Q: The binder covers a patch of strands, loops and helices on a nitroreductase family deazaflavin-dependent oxidoreductase from a Chloroflexota bacterium.

Target: MGVPLGPNALLTVRGRNSGLMRTNPVAVLARGGRRWVIGTFGEVNWVRNLRAAGEAVLTTGRRRESMHAVELTQAEAADFFANVVLPYVGNSAIKRWLLGLLGASDILRDPAGAATSRPVFELL

Starting binder, an 86-residue minibinder: DPEEALKHTLDILRAANEQQEEGLRFFRDFQNYVRDAARKAGGDPKSVKIYELILDIAWIIVMKVLNKFDEKPEKKAEDEAAAAAQ

Computed backbone of the complex, before any changes:
Amino acid sequence: MGVPLGPNALLTVRGRNSGLMRTNPVAVLARGGRRWVIGTFGEVNWVRNLRAAGEAVLTTGRRRESMHAVELTQAEAADFFANVVLPYVGNSAIKRWLLGLLGASDILRDPAGAATSRPVFELL
Amino acid sequence: DPEEALKHTLDILRAANEQQEEGLRFFRDFQNYVRDAARKAGGDPKSVKIYELILDIAWIIVMKVLNKFDEKPEKKAEDEAAAAAQ
Repeated sequence: MGVPLGPNALLTVRGRNSGLMRTNPVAVLARGGRRWVIGTFGEVNWVRNLRAAGEAVLTTGRRRESMHAVELTQAEAADFFANVVLPYVGNSAIKRWLLGLLGASDILRDPAGAATSRPVFELL
Repeated sequence: DPEEALKHTLDILRAANEQQEEGLRFFRDFQNYVRDAARKAGGDPKSVKIYELILDIAWIIVMKVLNKFDEKPEKKAEDEAAAAAQ
């Protein structure tokens, strides 16, 4: 059971300053055996913590998985938005509307622009 | 007895973080339960999709609220203990 792009995943990351484990709801996309977590809201603490720790626990339903995290470059994130997220959303009016509710419609309109402000990590 | 106060504060912060994780897990489990129950009751496929959409919207609201609070820079545990002592 993979977690598609959507709000049903939890990411637990060690705080870079506090050392305390912190859990946040995150958007995860799974495709072709690969998984990515998207910094939908930009440079928030869980993003900064994940960058510093390089690892996290991903919880999907009852599964907990310890994973390594590698941050995509801006060029790689732009490619991910254009070639993975756009096809996943496709022509679905519902998916487009839900992305708009997240405030992230720029991922569809301007993947390169979105990549400048929305970090992406691959979970391994 | 500042060493004991720091330890106590760290224990409280750990418990608060665990409680947030448990609450988020409970909410997600509840959503999945509702989805499964609707399907097993033989509900109309369009009605099941409507329930799923409502639950996705609720989760998006939770994401936006919690990430809004996550914008504040993280503090060191010692700094959190000092602030709580005031």

How does it sit?

A: Binder helix 1 runs past target Asn8, Leu10 and Thr23. Helix 2 reaches from greasy target Leu98 and Leu101, over Pro25, to polar Arg22 and Asn45. All structures and outcomes here come from computation, not experiment.

Q: On binder helix 1, Gly23 makes no steady contact and Arg28 rests against target Asn8. Evaluate G23H with R28Y: better, worse or equivalent?

A: A far better binder is predicted, and this becomes the running best. Tyr28 lies against target Asn8, Ala9, Leu10 and Gly61, hydrogen-bonding to the Asn8 and Gly61 backbones. A ring with a polar tip probably suits this patch, though His23, which finds no partner, may contribute.

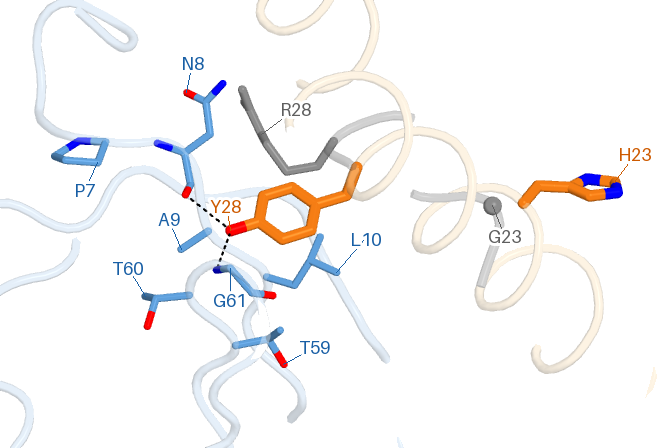
R28Y and G23H with target Asn8, Leu10 and Gly61; old side chains are gray, new ones orange and target residues blue. Dashes in these pictures mark polar contacts in a single prediction; a bond that most other predictions lack is treated as absent in the text.

Q: Arg35, on helix 1, grazes target Asn8. Does binding survive R35G intact?

A: No, it weakens in the model. The contact goes, and flexible glycine may destabilize the helix.

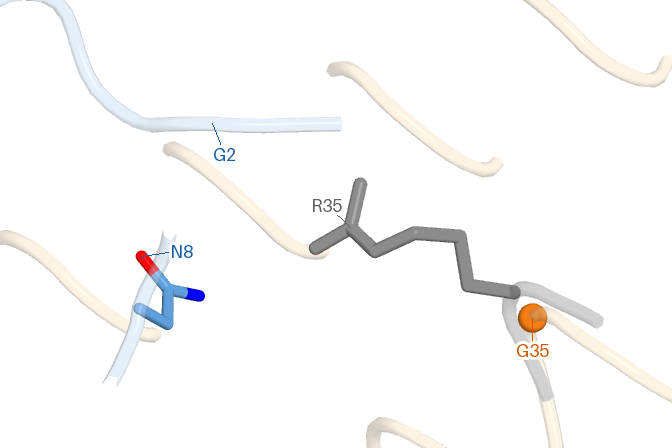
R35G with target Gly2 and Asn8.

Q: Leu66, on helix 2, rests on target Pro25, while Asp36 and Ala83 lack steady contacts. What would you expect from D36E, L66W and A83K?

A: Expect stronger binding, probably; all three carry forward. Trp66 covers target Asn24 and Pro25 and hydrogen-bonds to the Thr23 backbone. Its broad ring plausibly suits that strand, though the edit is not isolated. Glu36 and Lys83 gain no contacts.

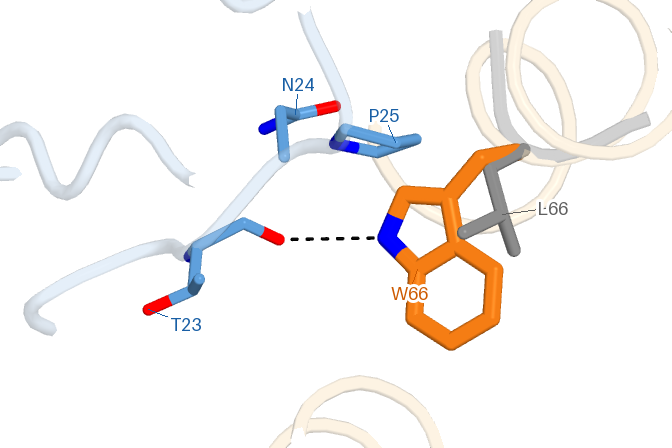
L66W with target Thr23, Asn24 and Pro25.

Q: Arg25, on helix 1, touches target Leu10 and hydrogen-bonds to Thr12, near positively charged Arg64. Is R25K better, worse or equivalent?

A: Worse, by prediction. Lysine keeps the repulsion but loses both contacts, perhaps for want of arginine's reach and flat tip.

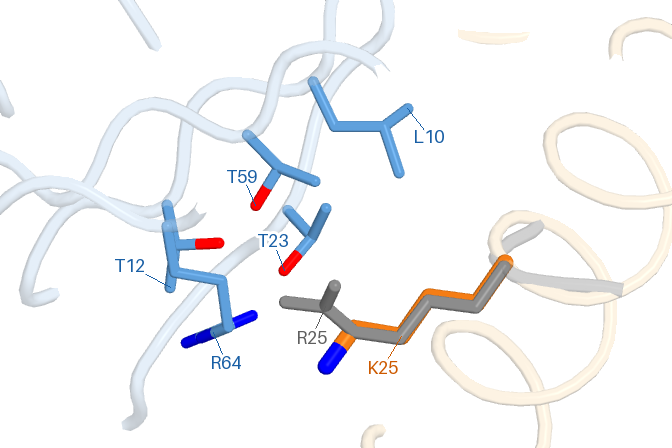
R25K with target Leu10, Thr12 and Arg64.

Q: The binder's Leu10, on helix 1, has no steady contact. Does binding survive L10F?

A: No, it is predicted to weaken. Phenylalanine finds no partner either, but binder Asn17 loses contacts with target Leu20 and Met21, suggesting the helix shifts.

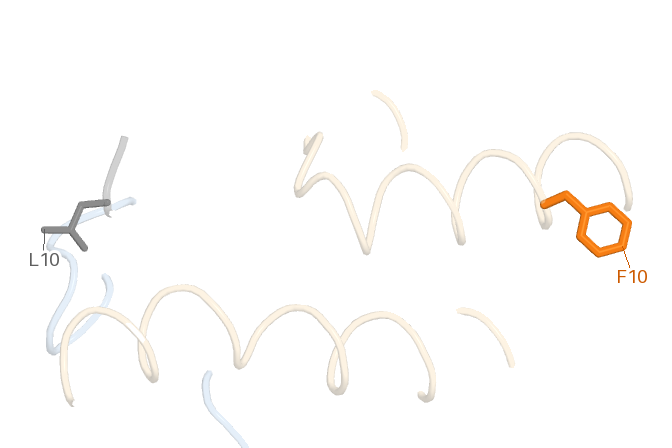
L10F, with the old binder laid onto the new pose.

Q: Binder Glu21 hydrogen-bonds to target Thr23, Arg25 to Thr12, and Glu78 brushes target Asn17. What should E21L, R25Y and E78D do?

A: Expect much weaker binding. Leu21 still touches target Thr23 but cannot hydrogen-bond, Tyr25 trades Thr12 for Arg64, and Asp78 loses contact. Losing both threonine bonds is a plausible cause.

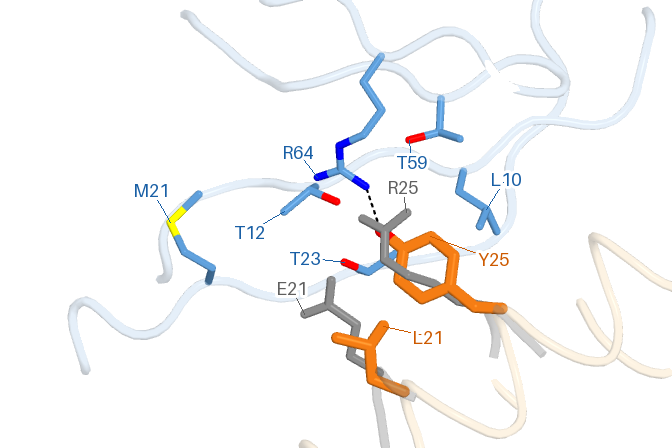
R25Y and E21L with target Thr12, Thr23 and Arg64.

Q: Binder Arg25 holds target Leu10 and Thr12, and Tyr28 spans Asn8 to Leu10 and Gly61. How do R25K and Y28Q rate together?

A: Far worse in the model. Lys25 moves to target Thr59 and Gly61. Gln28 bonds to the Asn8 and Thr59 backbones but lies against only Leu10. The drop exceeds that of R25K alone, suggesting the ring matters.

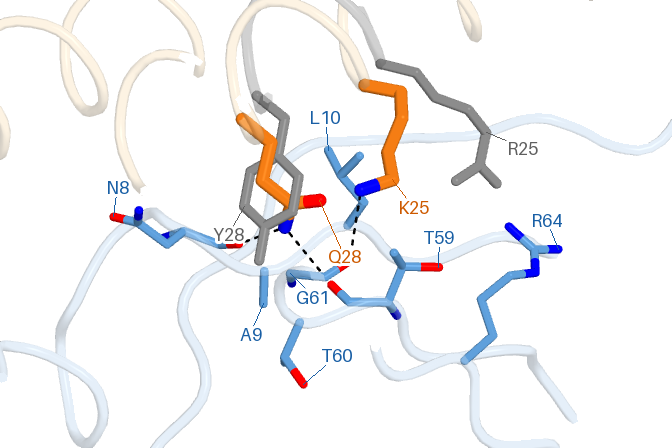
Y28Q and R25K with target Asn8, Leu10, Thr59 and Gly61.

Q: On helix 2, Asp56 touches target Gly2, Pro73 touches Arg22, and Ala77 touches Asn17 and Ser18. Does binding survive D56E, P73R and A77D?

A: Yes, it is predicted to stay about level, so the running best stands. Glu56 reaches target Val3, Leu98 and Asn8. Asp77 forms a salt bridge with target Arg22, while Arg73 puts a like charge beside it, so gains and costs may cancel.

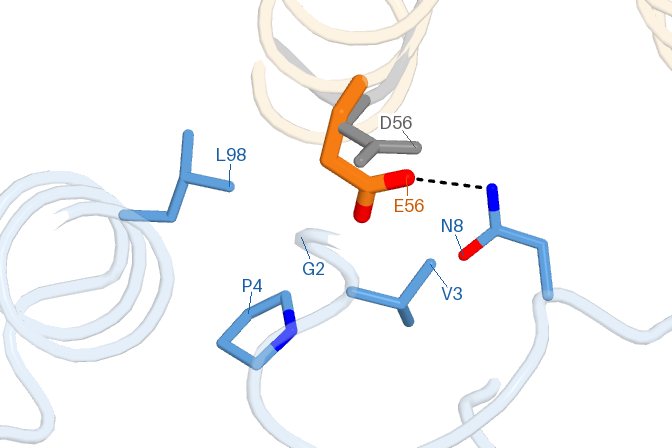
D56E with target Val3, Asn8 and Leu98.

Q: Gln20, on helix 1, skims target Arg22. What would you expect from Q20M?

A: Expect stronger binding, probably, making this the running best. Methionine also only skims that arginine, so its own contacts don't explain the gain. Elsewhere, the backbone of binder Asp70 gains a hydrogen bond to target Arg22.

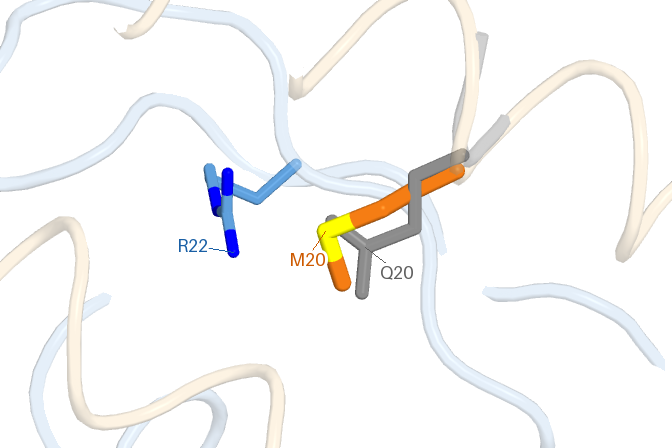
Q20M with target Arg22.

Q: Binder Asn32 grazes target Gly61, Val62 rests on Pro25, and Phe69 has no steady contact. Evaluate N32I, V62A and F69G.

A: A far worse binder is predicted. Ile32 settles against target Gly61, Ala62 scarcely reaches Pro25, and binder Trp66 loses its bond to Thr23. Two smaller side chains may leave helix 2 poorly supported.

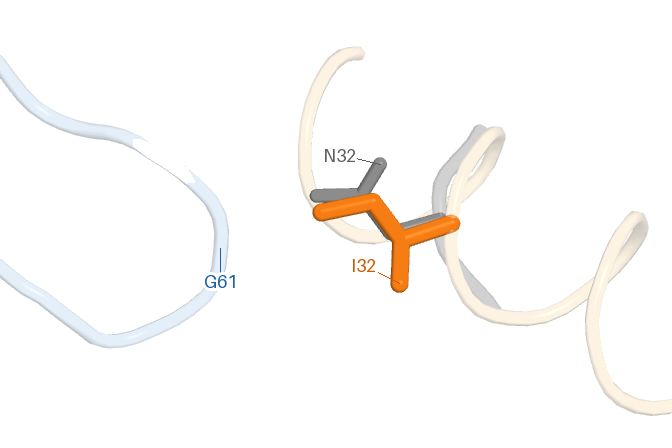
N32I with target Gly61.

Q: On helix 2, Ile57 touches target Trp97 and Glu71 pairs with Arg48. Does binding survive I57T with E71R?

A: No, the modelled binding weakens. Polar Thr57 only brushes the greasy patch, and Arg71 gives up the salt bridge for a bond to the target's Phe41 backbone. Either could be responsible.

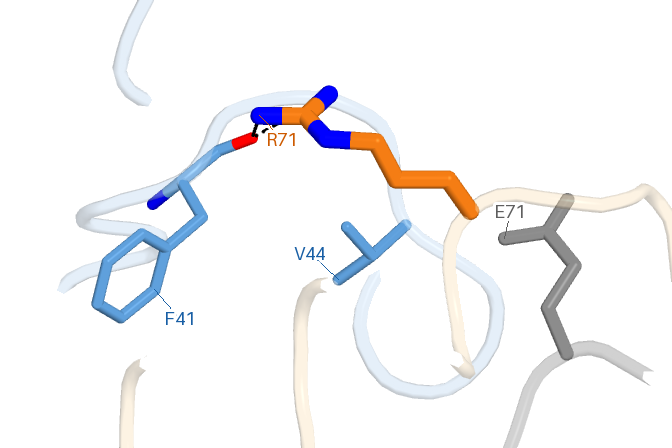
E71R with target Phe41 and Val44, the old binder laid onto the new pose.

Q: Ala5, early in helix 1, has no steady contact. What should A5L do?

A: Expect weaker binding, likely. Leucine makes no contact either, and the cause is unclear.

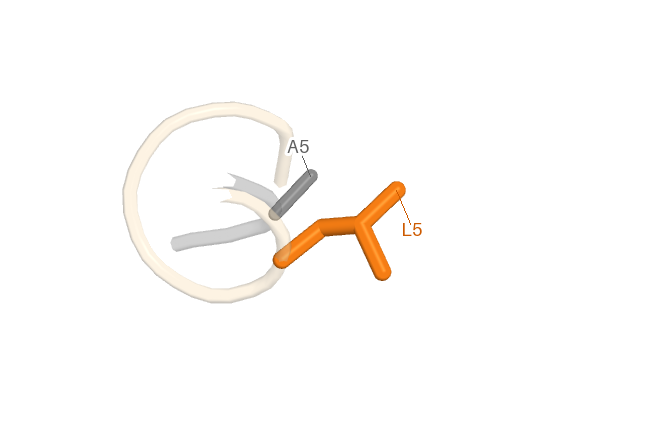
A5L, with no target residue close enough to draw.

Q: Binder Asn32 grazes target Gly61, and Gly43, in the binder's loop, has no partner. Are N32I and G43A better, worse or equivalent?

A: Equivalent, by prediction, and not kept. Ile32 again meets target Gly61, while Ala43 stays clear. This points to V62A or F69G for the earlier drop.

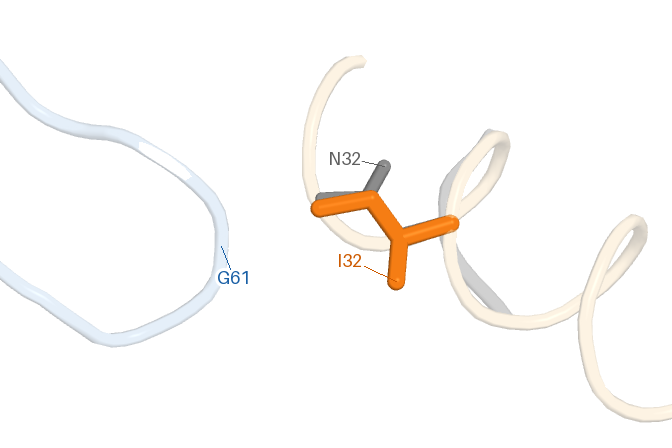
N32I with target Gly61.

Q: Binder Ile57 leans on target Trp97. Does binding survive I57V?

A: Yes, it is predicted to be about unchanged, and the running best stays. Valine touches target Trp97 and Leu101, so a smaller nonpolar group seems sufficient.

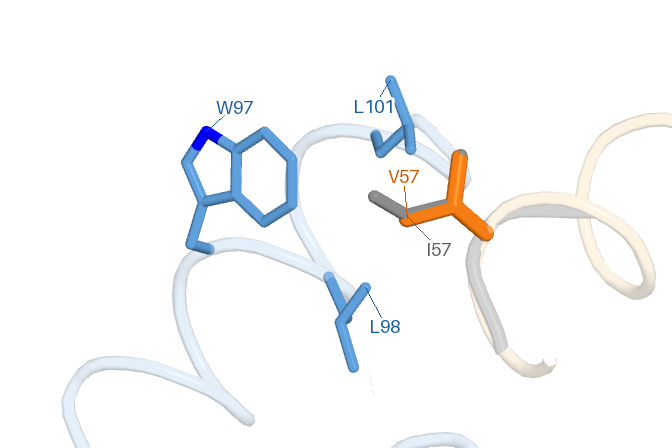
I57V with target Trp97, Leu98 and Leu101.

Q: Binder Arg39 brushes target Met1. Asp70, on helix 2, forms a salt bridge with target Arg22 and hydrogen-bonds to Asn24 and Asn45. What would R39K and D70Y do?

A: Expect weaker binding, likely. Neither new residue holds a steady contact. Bulky, neutral tyrosine probably cannot replace a small acid in that polar network.

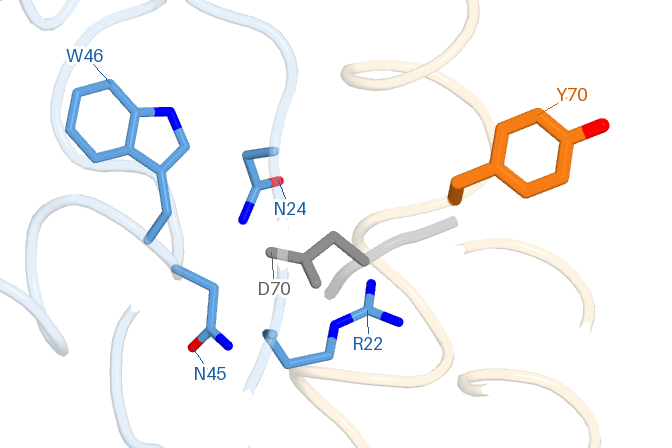
D70Y with target Arg22, Asn24 and Asn45.

Q: Neither binder Gly43 nor Phe69 steadily touches the target. How do G43A and F69G rate?

A: Worse in the model, with both positions still out of contact. G43A was tolerated alongside N32I, so glycine loosening helix 2 is the likelier cause.

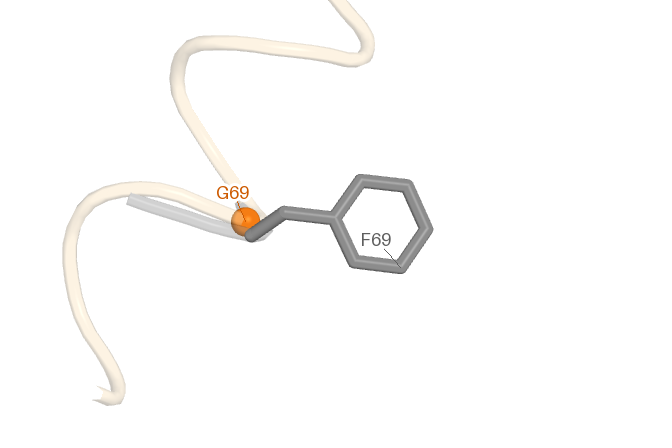
F69G, with no target residue close enough to draw.

Q: Binder Leu13 grazes target Leu20, Asn32 grazes Gly61, and Met63 lies against Pro25, Val26 and Phe41. Does binding survive L13K, N32A and M63F?

A: No, it is predicted to weaken greatly. Phe63 adds target Leu102, but Lys13 and Ala32 lose contact, and binder Asn17 lets go of target Arg22. The rigid ring may shift the fit, though no edit can be singled out.

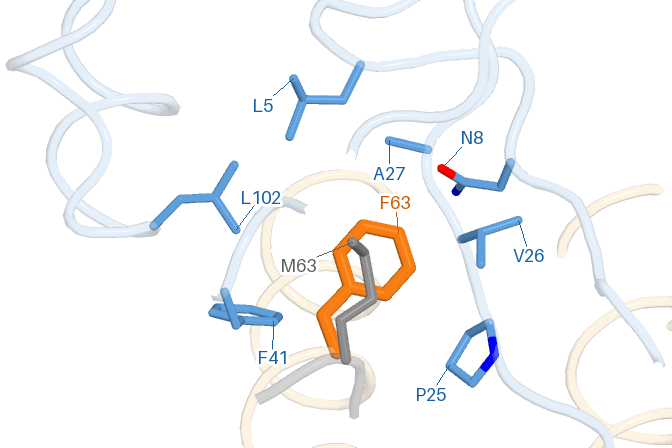
M63F with target Pro25, Val26, Phe41 and Leu102.

Q: Binder Arg25 holds target Leu10 and Thr12, while Arg35 skims Met1 and Asn8. What would you expect from R25H and R35M?

A: Expect weaker binding, likely. Met35 rests on target Met1, and His25 keeps only Leu10. Every replacement at binder position 25 loses the Thr12 bond, which may explain part of each decline.

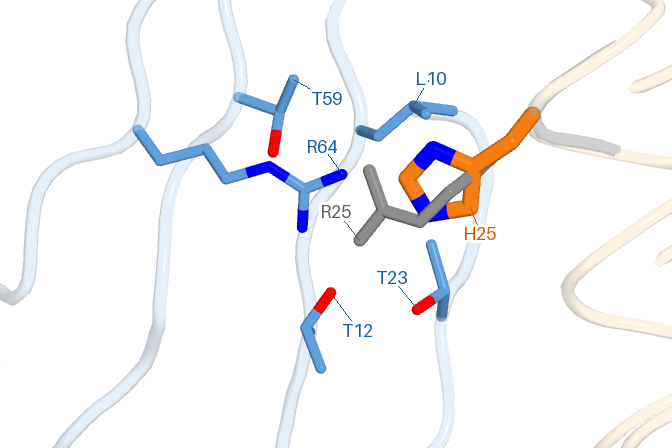
R25H with target Leu10 and Thr12.

Q: Which design is best overall?

A: The one carrying Q20M, G23H, R28Y, D36E, L66W and A83K, predicted to bind far better than the start, with a confidently modelled interface.

Final binder: DPEEALKHTLDILRAANEQMEEHLRFFYDFQNYVREAARKAGGDPKSVKIYELILDIAWIIVMKVWNKFDEKPEKKAEDEAAKAAQ

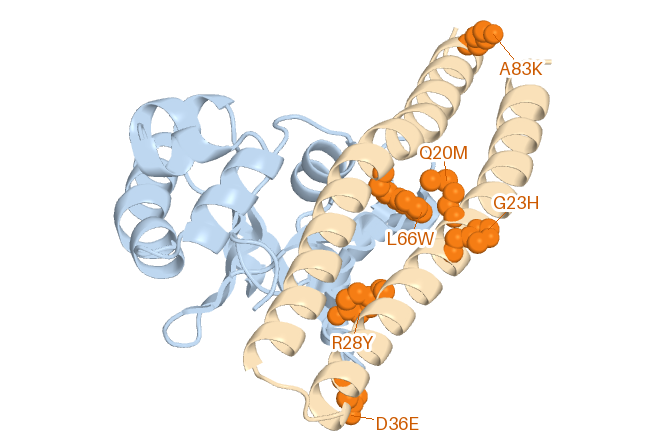
The final complex, target pale blue and binder pale orange, with changed side chains as orange spheres.

Q: What does this target want from a binder?

A: The predictions favor aromatics that also hydrogen-bond: binder Tyr28 beside target Asn8 and Gly61, and Trp66 along Thr23 to Pro25. They favor polar partners for the threonines, binder Glu21 for target Thr23 and Arg25 for Thr12, and acids at binder 70 and 71 for target Arg22 and Arg48. Methionine beats glutamine at binder 20, for unclear reasons.

Nonpolar side chains line the rest: binder Trp59, Val62 and Met63 around target Pro25, and Leu53, Ile57 and Ile60 against the Trp97 to Leu102 helix, although Leu53, Trp59 and Ile60 were never varied. The predictions discourage replacing helical side chains with glycine, enlarging binder positions 5 and 10, and giving up polar bonds for extra bulk.